# Fitting a minibinder to the sulfur carrier of molybdopterin synthase

A phenylalanine on a strand, with an arginine close by, marks this binding site on the eukaryotic molybdopterin synthase sulfur carrier subunit. A 94-residue minibinder meets the site mainly with its second and third helices.

Target sequence: MQIKVLYFAKSREVAGVNEQTFELGDGAHTEDLLAQIIAAHPALDSVMKTCVFALNQEYVRPQDKEALKDGDEVAIIPPLSGG

Starting binder: DLSEAEKLAEKYVRKAGRKAARILEKIYKRISSPEKREKAVKLVEKMLRDFKRTLERMIEEHPGASLEELRRDMEYISRVFLKRVARELEEIAQ

This is the structural model for those sequences.
């Protein structure tokens, strides 16, 4: 499946691109995508510890992992809550 | 005097605040419990404060960002914020 990743704020600066498409196996979840993002951009490892995902513009709760579908859009954004 | 980036953030906070207030008003009418109504108001106030802080931090941590980059970021993050406000309030109203 193809997943489009959008980088915002700090993650955009570190990745050096606005967006990137990743190929993942069927049945992949947001945690599988995170591993691929870090593999492509090792400098994002520390940044991703404070960022969150928005799956098709919907916030992904820290305790949830979400199943991905072909053509999904995942945004890397700063946290929207302090805890 | 606020920078152009700070003025932009204030614009998005005000706009998000008005939209969040409309969402709250719509759902508030469906809540019969005074306790849940108070919880809903306090939640929106907290989420808006956190949203404001997020935008302020973006400016502070990325002083070289162009206004167009900031506008793109703030626009997208505002949409995510408002969808989350709606979801959290629906959970209270259940």
């Amino acid at each position: 499946m193809q997943i489009k990743v959008l980088y915002f704020a700090k993650s955009r600066e570190v990745a050096g691109v606005n967006e990137q498409t990743f190929e993942l196996g069927d049945g992949a979840h947001t945690e599988d995508l995170l591993a691929q993002i870090i593999a492509a951009h090792p400098a994002l490892d520390s940044v991703m510890k404070t960022c969150v995902f928005a799956l098709n513009q919907e916030y992904v709760r820290p305790q949830d992992k979400e199943a991905l579908k072909d053509g999904d859009e995942v945004a890397i954004i700063p946290p929207l809550s302090g805890g | 005097d606020l920078s152009e980036a700070e003025k932009l953030a204030e614009k998005y906070v005000r706009k998000a605040g008005r939209k969040a207030a409309r969402i709250l008003e719509k759902i508030y009418k469906r809540i019969s419990s005074p306790e849940k109504r108070e919880k809903a108001v306090k939640l929106v106030e907290k989420m808006l404060r956190d949203f404001k802080r997020t935008l302020e931090r973006m400016i502070e941590e990325h002083p070289g960002a162009s206004l167009e980059e900031l506008r793109r970021d703030m626009e997208y993050i505002s949409r995510v914020f408002l969808k989350r406000v709606a979801r959290e309030l629906e959970e209270i109203a259940q």

All structures and effects here come from comparing computed models, and none is measured. Each variant is made from the reference, the best binder so far, and judged against it. Target residues are always labelled as such; all others are the binder's.

## 1. R72→Y

Problem: What does R72→Y, which puts an aromatic ring on helix 3, do to the complex?

Solution: It is predicted to stabilize the complex, and the variant becomes the reference. Both side chains rest against target F8, but the arginine also sits near the positive target R12. Tyrosine probably helps by removing that repulsion while offering F8 a ring.

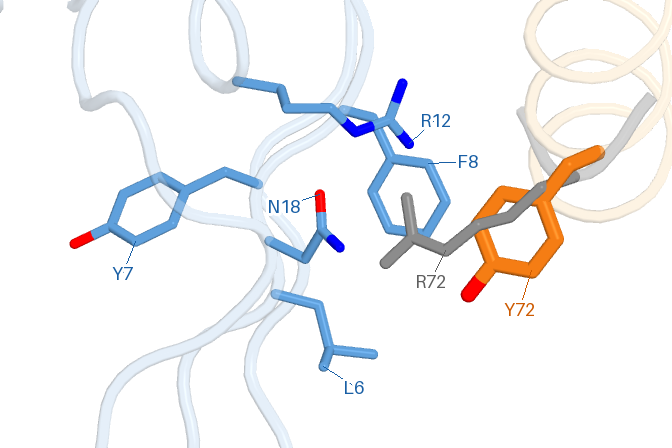
R72→Y near target F8 and R12, with the old side chain gray, the new one orange and target residues blue. Dashes in these pictures mark polar contacts in a single prediction; the text goes by what most predictions agree on, which may be fewer bonds.

## 2. M58→Q

Problem: How does M58→Q, a polar replacement of similar length, fare on helix 2?

Solution: Predicted affinity decreases, so M58 stays. Methionine lies against target A9 and P78, whereas glutamine only grazes A9. An amide is likely a poor match for these nonpolar neighbors.

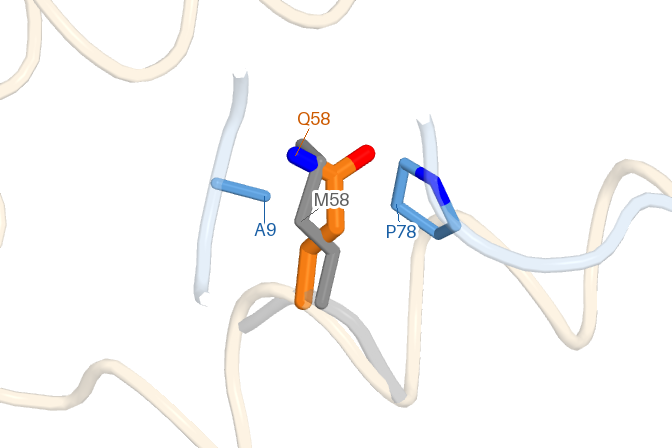
M58→Q beside target A9 and P78.

## 3. Y72→K and D73→N

Problem: What happens when Y72→K and D73→N make helix 3 more positive?

Solution: The calculation strongly disfavors the pair, and neither is kept. K72 loses hold of target F8. N73 still touches that ring but lacks the aspartate's hydrogen bond to the target A9 backbone and its salt bridge to target R12. Contacts also shift around E61, H62 and I77. Either mutation could be responsible.

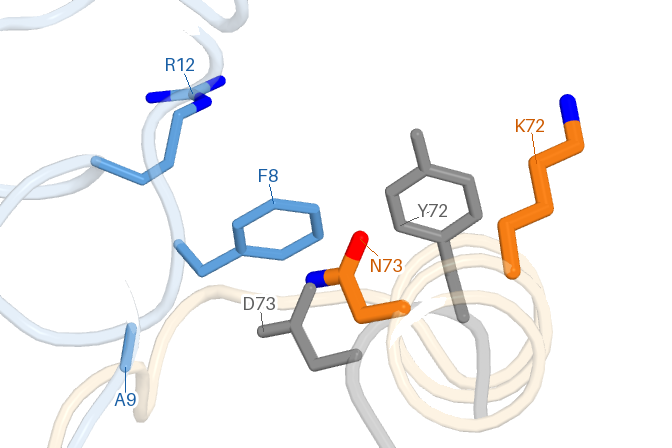
Y72→K and D73→N with target F8, A9 and R12.

## 4. R53→H

Problem: Does R53→H, on helix 2, alter predicted binding?

Solution: Predicted affinity is about the same, and R53 remains. Neither side chain makes lasting contact with the target, which may be why the swap matters little.

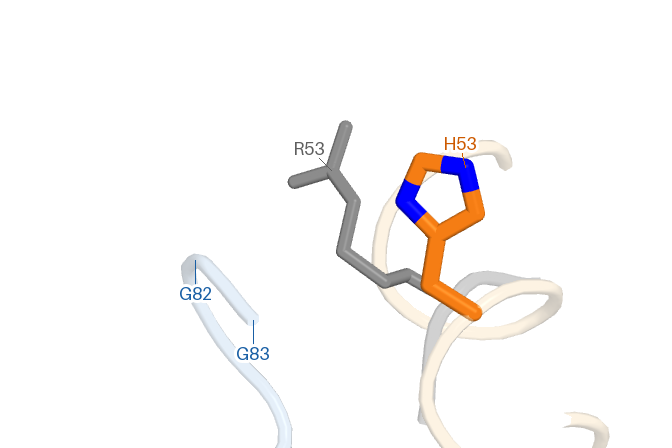
R53→H with target G82 and G83.

## 5. H62→T

Problem: What is the effect of H62→T, which puts a smaller residue in the loop between helices 2 and 3?

Solution: The predicted effect is positive, and T62 joins the reference. Threonine keeps the histidine's packing against target A9 and K10 but gives up hydrogen bonds to target E13 and the target K10 backbone. The contacts alone do not explain the gain.

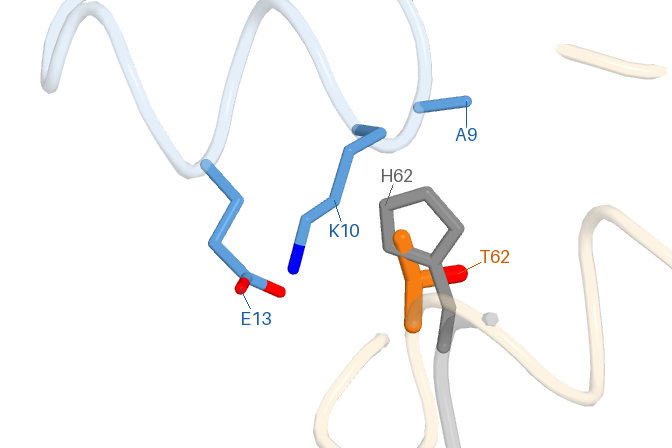
H62→T beside target A9, K10 and E13.

## 6. D73→G and F81→L

Problem: How does the complex respond to D73→G and F81→L, both on helix 3?

Solution: The pair is predicted to destabilize it and is dropped. Glycine only brushes target F8 and loses the aspartate's bonds to target A9 and R12. Elsewhere, M58 parts from target P78, and T62 from target K10. Position 81 skims target L80 either way, so D73→G is the likelier cause, though it is not isolated.

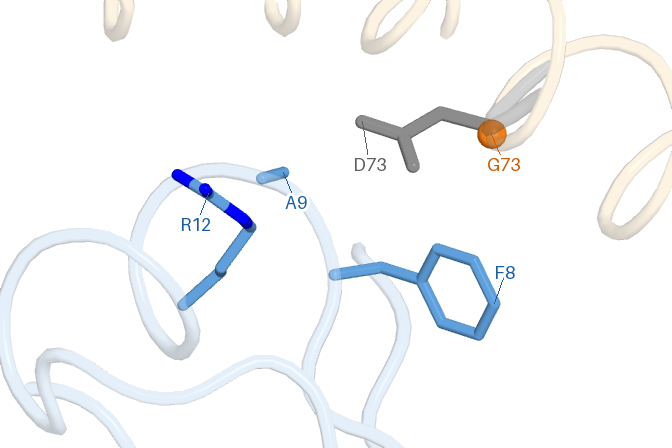
D73→G with target F8, A9 and R12.

## 7. E91→A

Problem: What comes of removing a charge near the end of helix 3 with E91→A?

Solution: The predicted effect is neutral, and E91 stays. Target R61 loses its salt bridges to both E91 and E88, which suggests that these pairings contribute little.

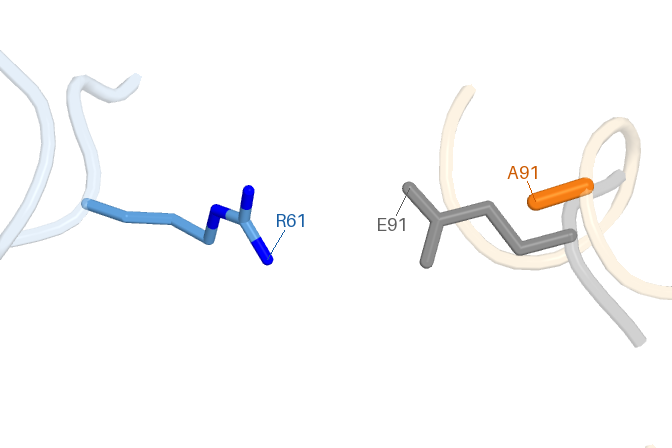
E91→A and target R61.

## 8. E61→D and R84→G

Problem: How does the calculation treat E61→D on helix 2 together with R84→G on helix 3?

Solution: It shows no clear preference, so the reference stands. Either acid at 61 only grazes target K10 and E13. Glycine gives up most of the arginine's packing against target Y59, while R87 gains a hydrogen bond to that tyrosine's backbone. The loss and gain may offset each other.

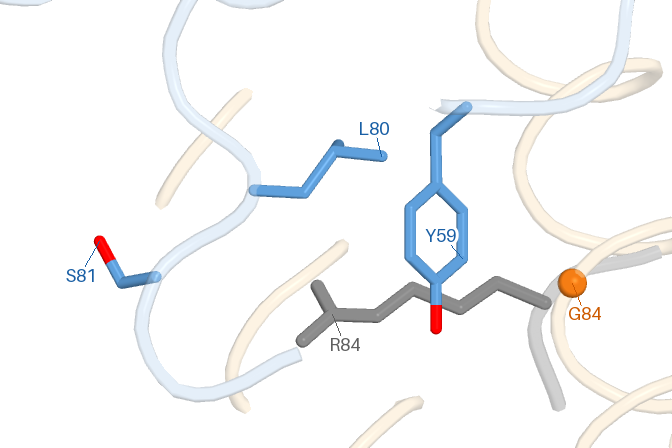
R84→G near target Y59, L80 and S81.

## 9. K83→L

Problem: What does K83→L, a nonpolar replacement on helix 3, do to predicted affinity?

Solution: Predicted affinity hardly moves, and K83 is retained. Lysine lightly touches target N56, Q57 and E58, while leucine settles against Q57. This polar patch may offer little reward for a hydrophobic side chain.

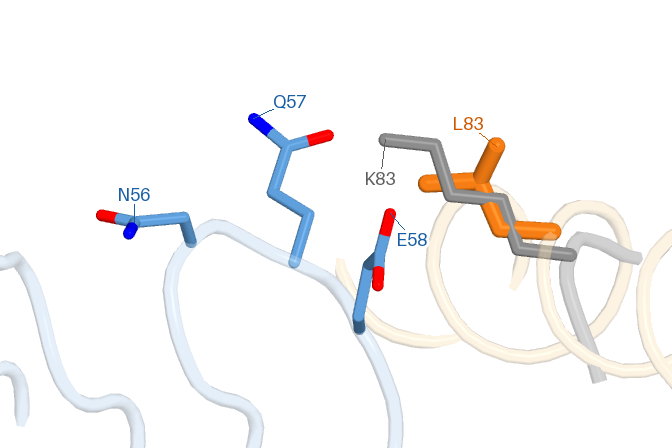
K83→L beside target N56, Q57 and E58.

## 10. D1→S and R84→L

Problem: What follows from combining D1→S at the N-terminus with R84→L on helix 3?

Solution: Predicted affinity increases, and both mutations are carried forward. Position 1 makes no consistent target contact, so L84 is the likelier contributor, though the two are not separated. Like arginine, leucine lies against target Y59, and its nonpolar surface may suit the ring better. R87 gains a hydrogen bond to the target Y59 backbone, but it also does so in variant 8 with no net benefit.

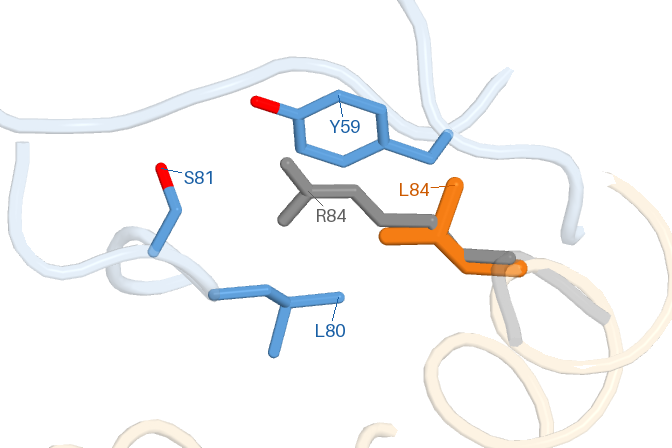
R84→L near target Y59, L80 and S81.

## 11. E69→D

Problem: Does shortening an acid on helix 3 with E69→D matter?

Solution: Predicted stability is essentially unchanged, so E69 stays. Aspartate still touches target R12 but no longer forms the salt bridge, which appears dispensable at this position.

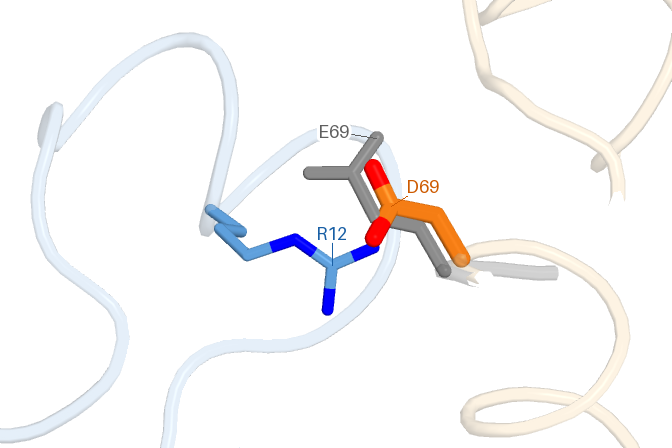
E69→D and target R12.

## 12. M58→I

Problem: How does M58→I, which introduces a branched side chain on helix 2, fare?

Solution: It is neither favored nor disfavored by the calculation, and M58 remains. Isoleucine preserves the packing against target A9 and P78. Set beside the glutamine variant, this suggests that nonpolar character matters more here than exact shape.

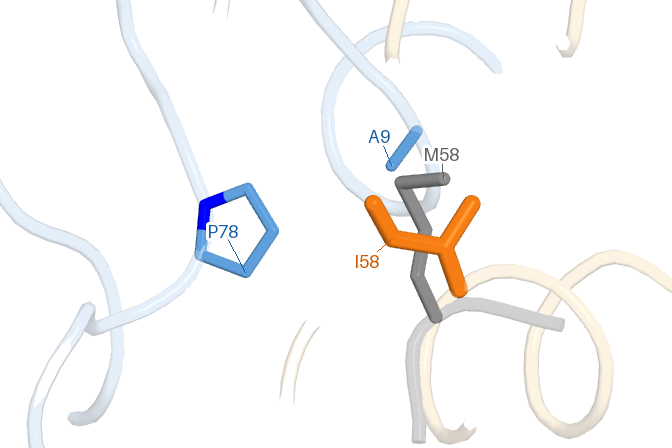
M58→I beside target A9 and P78.

## 13. K83→R

Problem: What happens when K83→R exchanges one positive residue for another on helix 3?

Solution: The predicted effect is negligible, and the reference keeps K83. Arginine retains the contact with target Q57 and adds packing and a salt bridge with target E58. The cost of taking those charges out of water may cancel the benefit of pairing them.

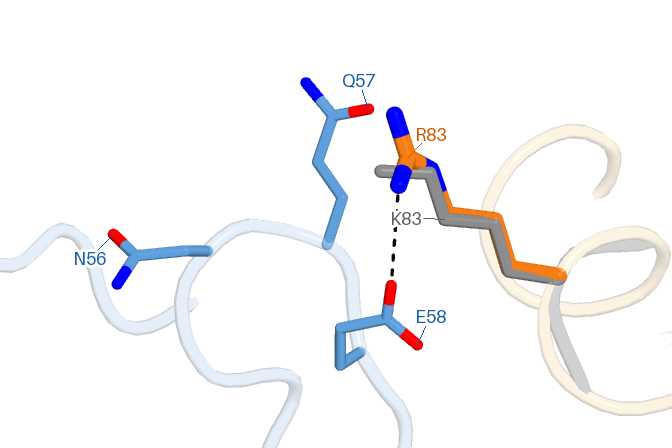
K83→R near target N56, Q57 and E58.

## 14. D73→H and K83→E

Problem: D73→H removes an acid from helix 3 and K83→E adds one farther along, so what is the net result?

Solution: The predicted effect is strongly negative, and both are discarded. The binder can no longer be placed reliably on the target, so its new contacts are unknown. Losing the bonds from D73 to target A9 and R12 is a plausible cause, but an acid at 83 might also repel target E58.

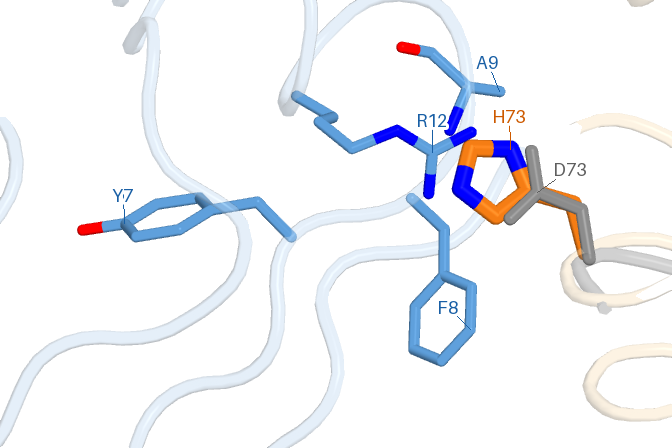
D73→H, with the variant laid onto the earlier design's pose, near target Y7, F8, A9 and R12.

## 15. E69→S and Y76→F

Problem: What do E69→S and Y76→F, both on helix 3, do together?

Solution: Predicted affinity stays level, and neither is adopted. Serine trades the salt bridge to target R12 for a glancing touch. F76 loses the hydrogen bond to target E73 and the contact with target L6, but keeps target F8, Q57 and A75 and adds target I77. The ring may matter more than its hydroxyl.

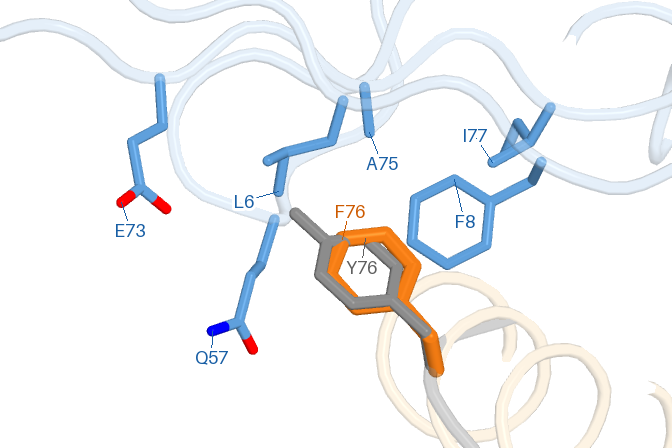
Y76→F among target L6, F8, Q57, E73, A75 and I77.

## 16. E61→D

Problem: What does E61→D on helix 2 do by itself?

Solution: The calculation finds little difference, and E61 stays. Both acids make only marginal contact with target K10 and E13, so there is probably little to gain or lose.

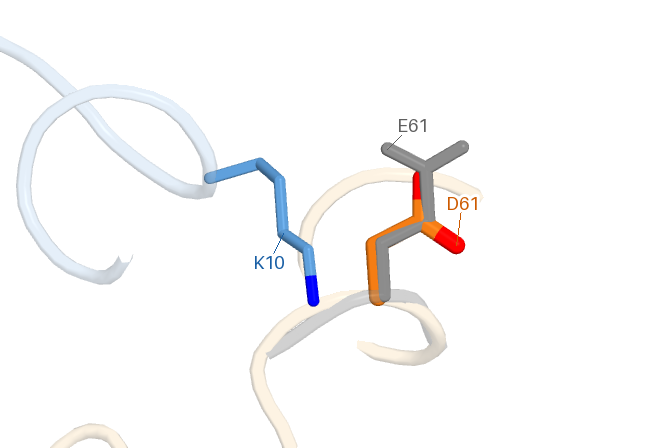
E61→D and target K10.

## 17. K83→R and E91→K

Problem: How does K83→R fare alongside E91→K, a charge reversal on the same helix?

Solution: The predicted effect is neutral, leaving the reference as it is. R83 again pairs with target E58, while target R61 loses its bridges to E88 and E91 and is no longer near the positive R87. These changes may balance, or each may simply be small.

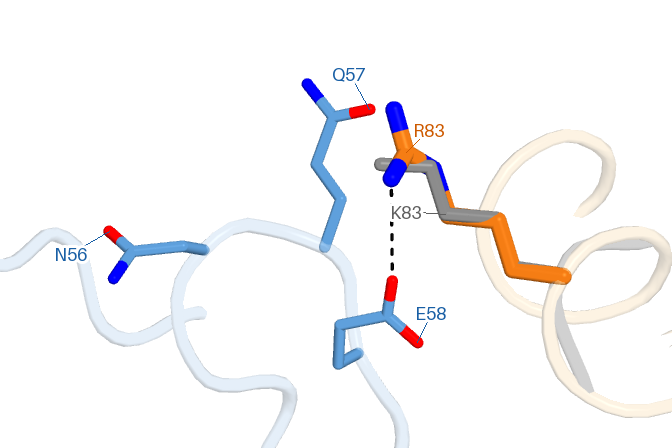
K83→R with target N56, Q57 and E58.

## 18. L84→I

Problem: What is the result of L84→I, which moves a side-chain branch closer to the backbone of helix 3?

Solution: The calculation disfavors it, so L84 stays. Isoleucine still meets target Y59, and both it and V80 gain contact with target L80. Those added contacts do not explain the decline; isoleucine's shape may fit this helical position less well.

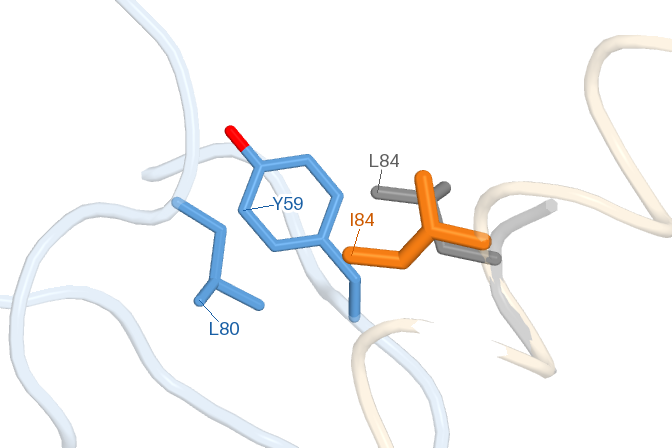
L84→I beside target Y59 and L80.

## 19. E69→Q and E91→K

Problem: What happens when E69→Q and E91→K replace acids at opposite ends of helix 3?

Solution: Predicted affinity is much the same, and neither is kept. Q69 only brushes target R12. Target R61 loses its bridges to E88 and E91, along with its closeness to R87, and V80 gains contact with target L80. Again, these salt bridges appear optional.

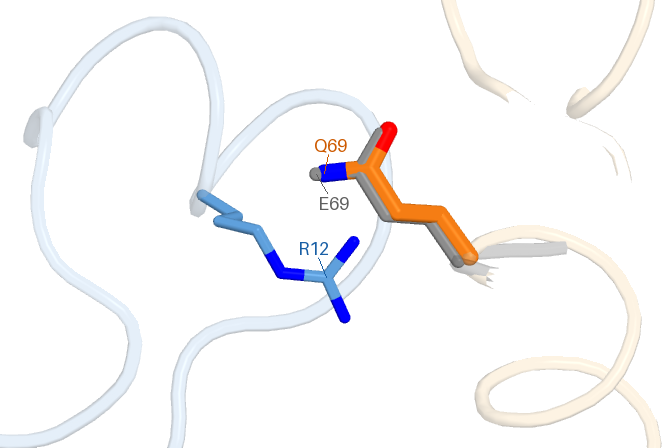
E69→Q and target R12.

## What the target wants

The best design carries D1→S, H62→T, R72→Y and R84→L. The calculation strongly favors it over the starting binder and models its interface with confidence.

Final binder: SLSEAEKLAEKYVRKAGRKAARILEKIYKRISSPEKREKAVKLVEKMLRDFKRTLERMIEETPGASLEELRYDMEYISRVFLKLVARELEEIAQ

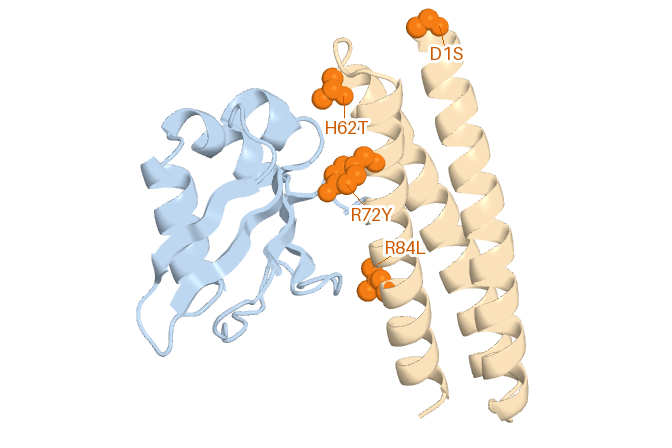
The whole final complex, with the target pale blue, the binder pale orange and side chains that differ from the start as orange spheres.

Around target F8, the predictions favor tyrosine at 72, aspartate at 73 and an aromatic ring at 76, where tyrosine and phenylalanine both serve. D73 also bonds to the target A9 backbone and to target R12. Every variant that replaces it is disfavored, although each carries a second mutation.

On either side, the predictions favor methionine or isoleucine at 58 against target A9 and P78, threonine over histidine at 62, and leucine at 84 against target Y59. D50, T54, I77 and V80 also line the modelled interface, but no variant tests them.

Salt bridges from 69, 83, 88 and 91 come and go with little predicted effect. What the calculation suggests avoiding is a positive charge at 72, the loss of aspartate at 73, a polar amide at 58 and isoleucine at 84.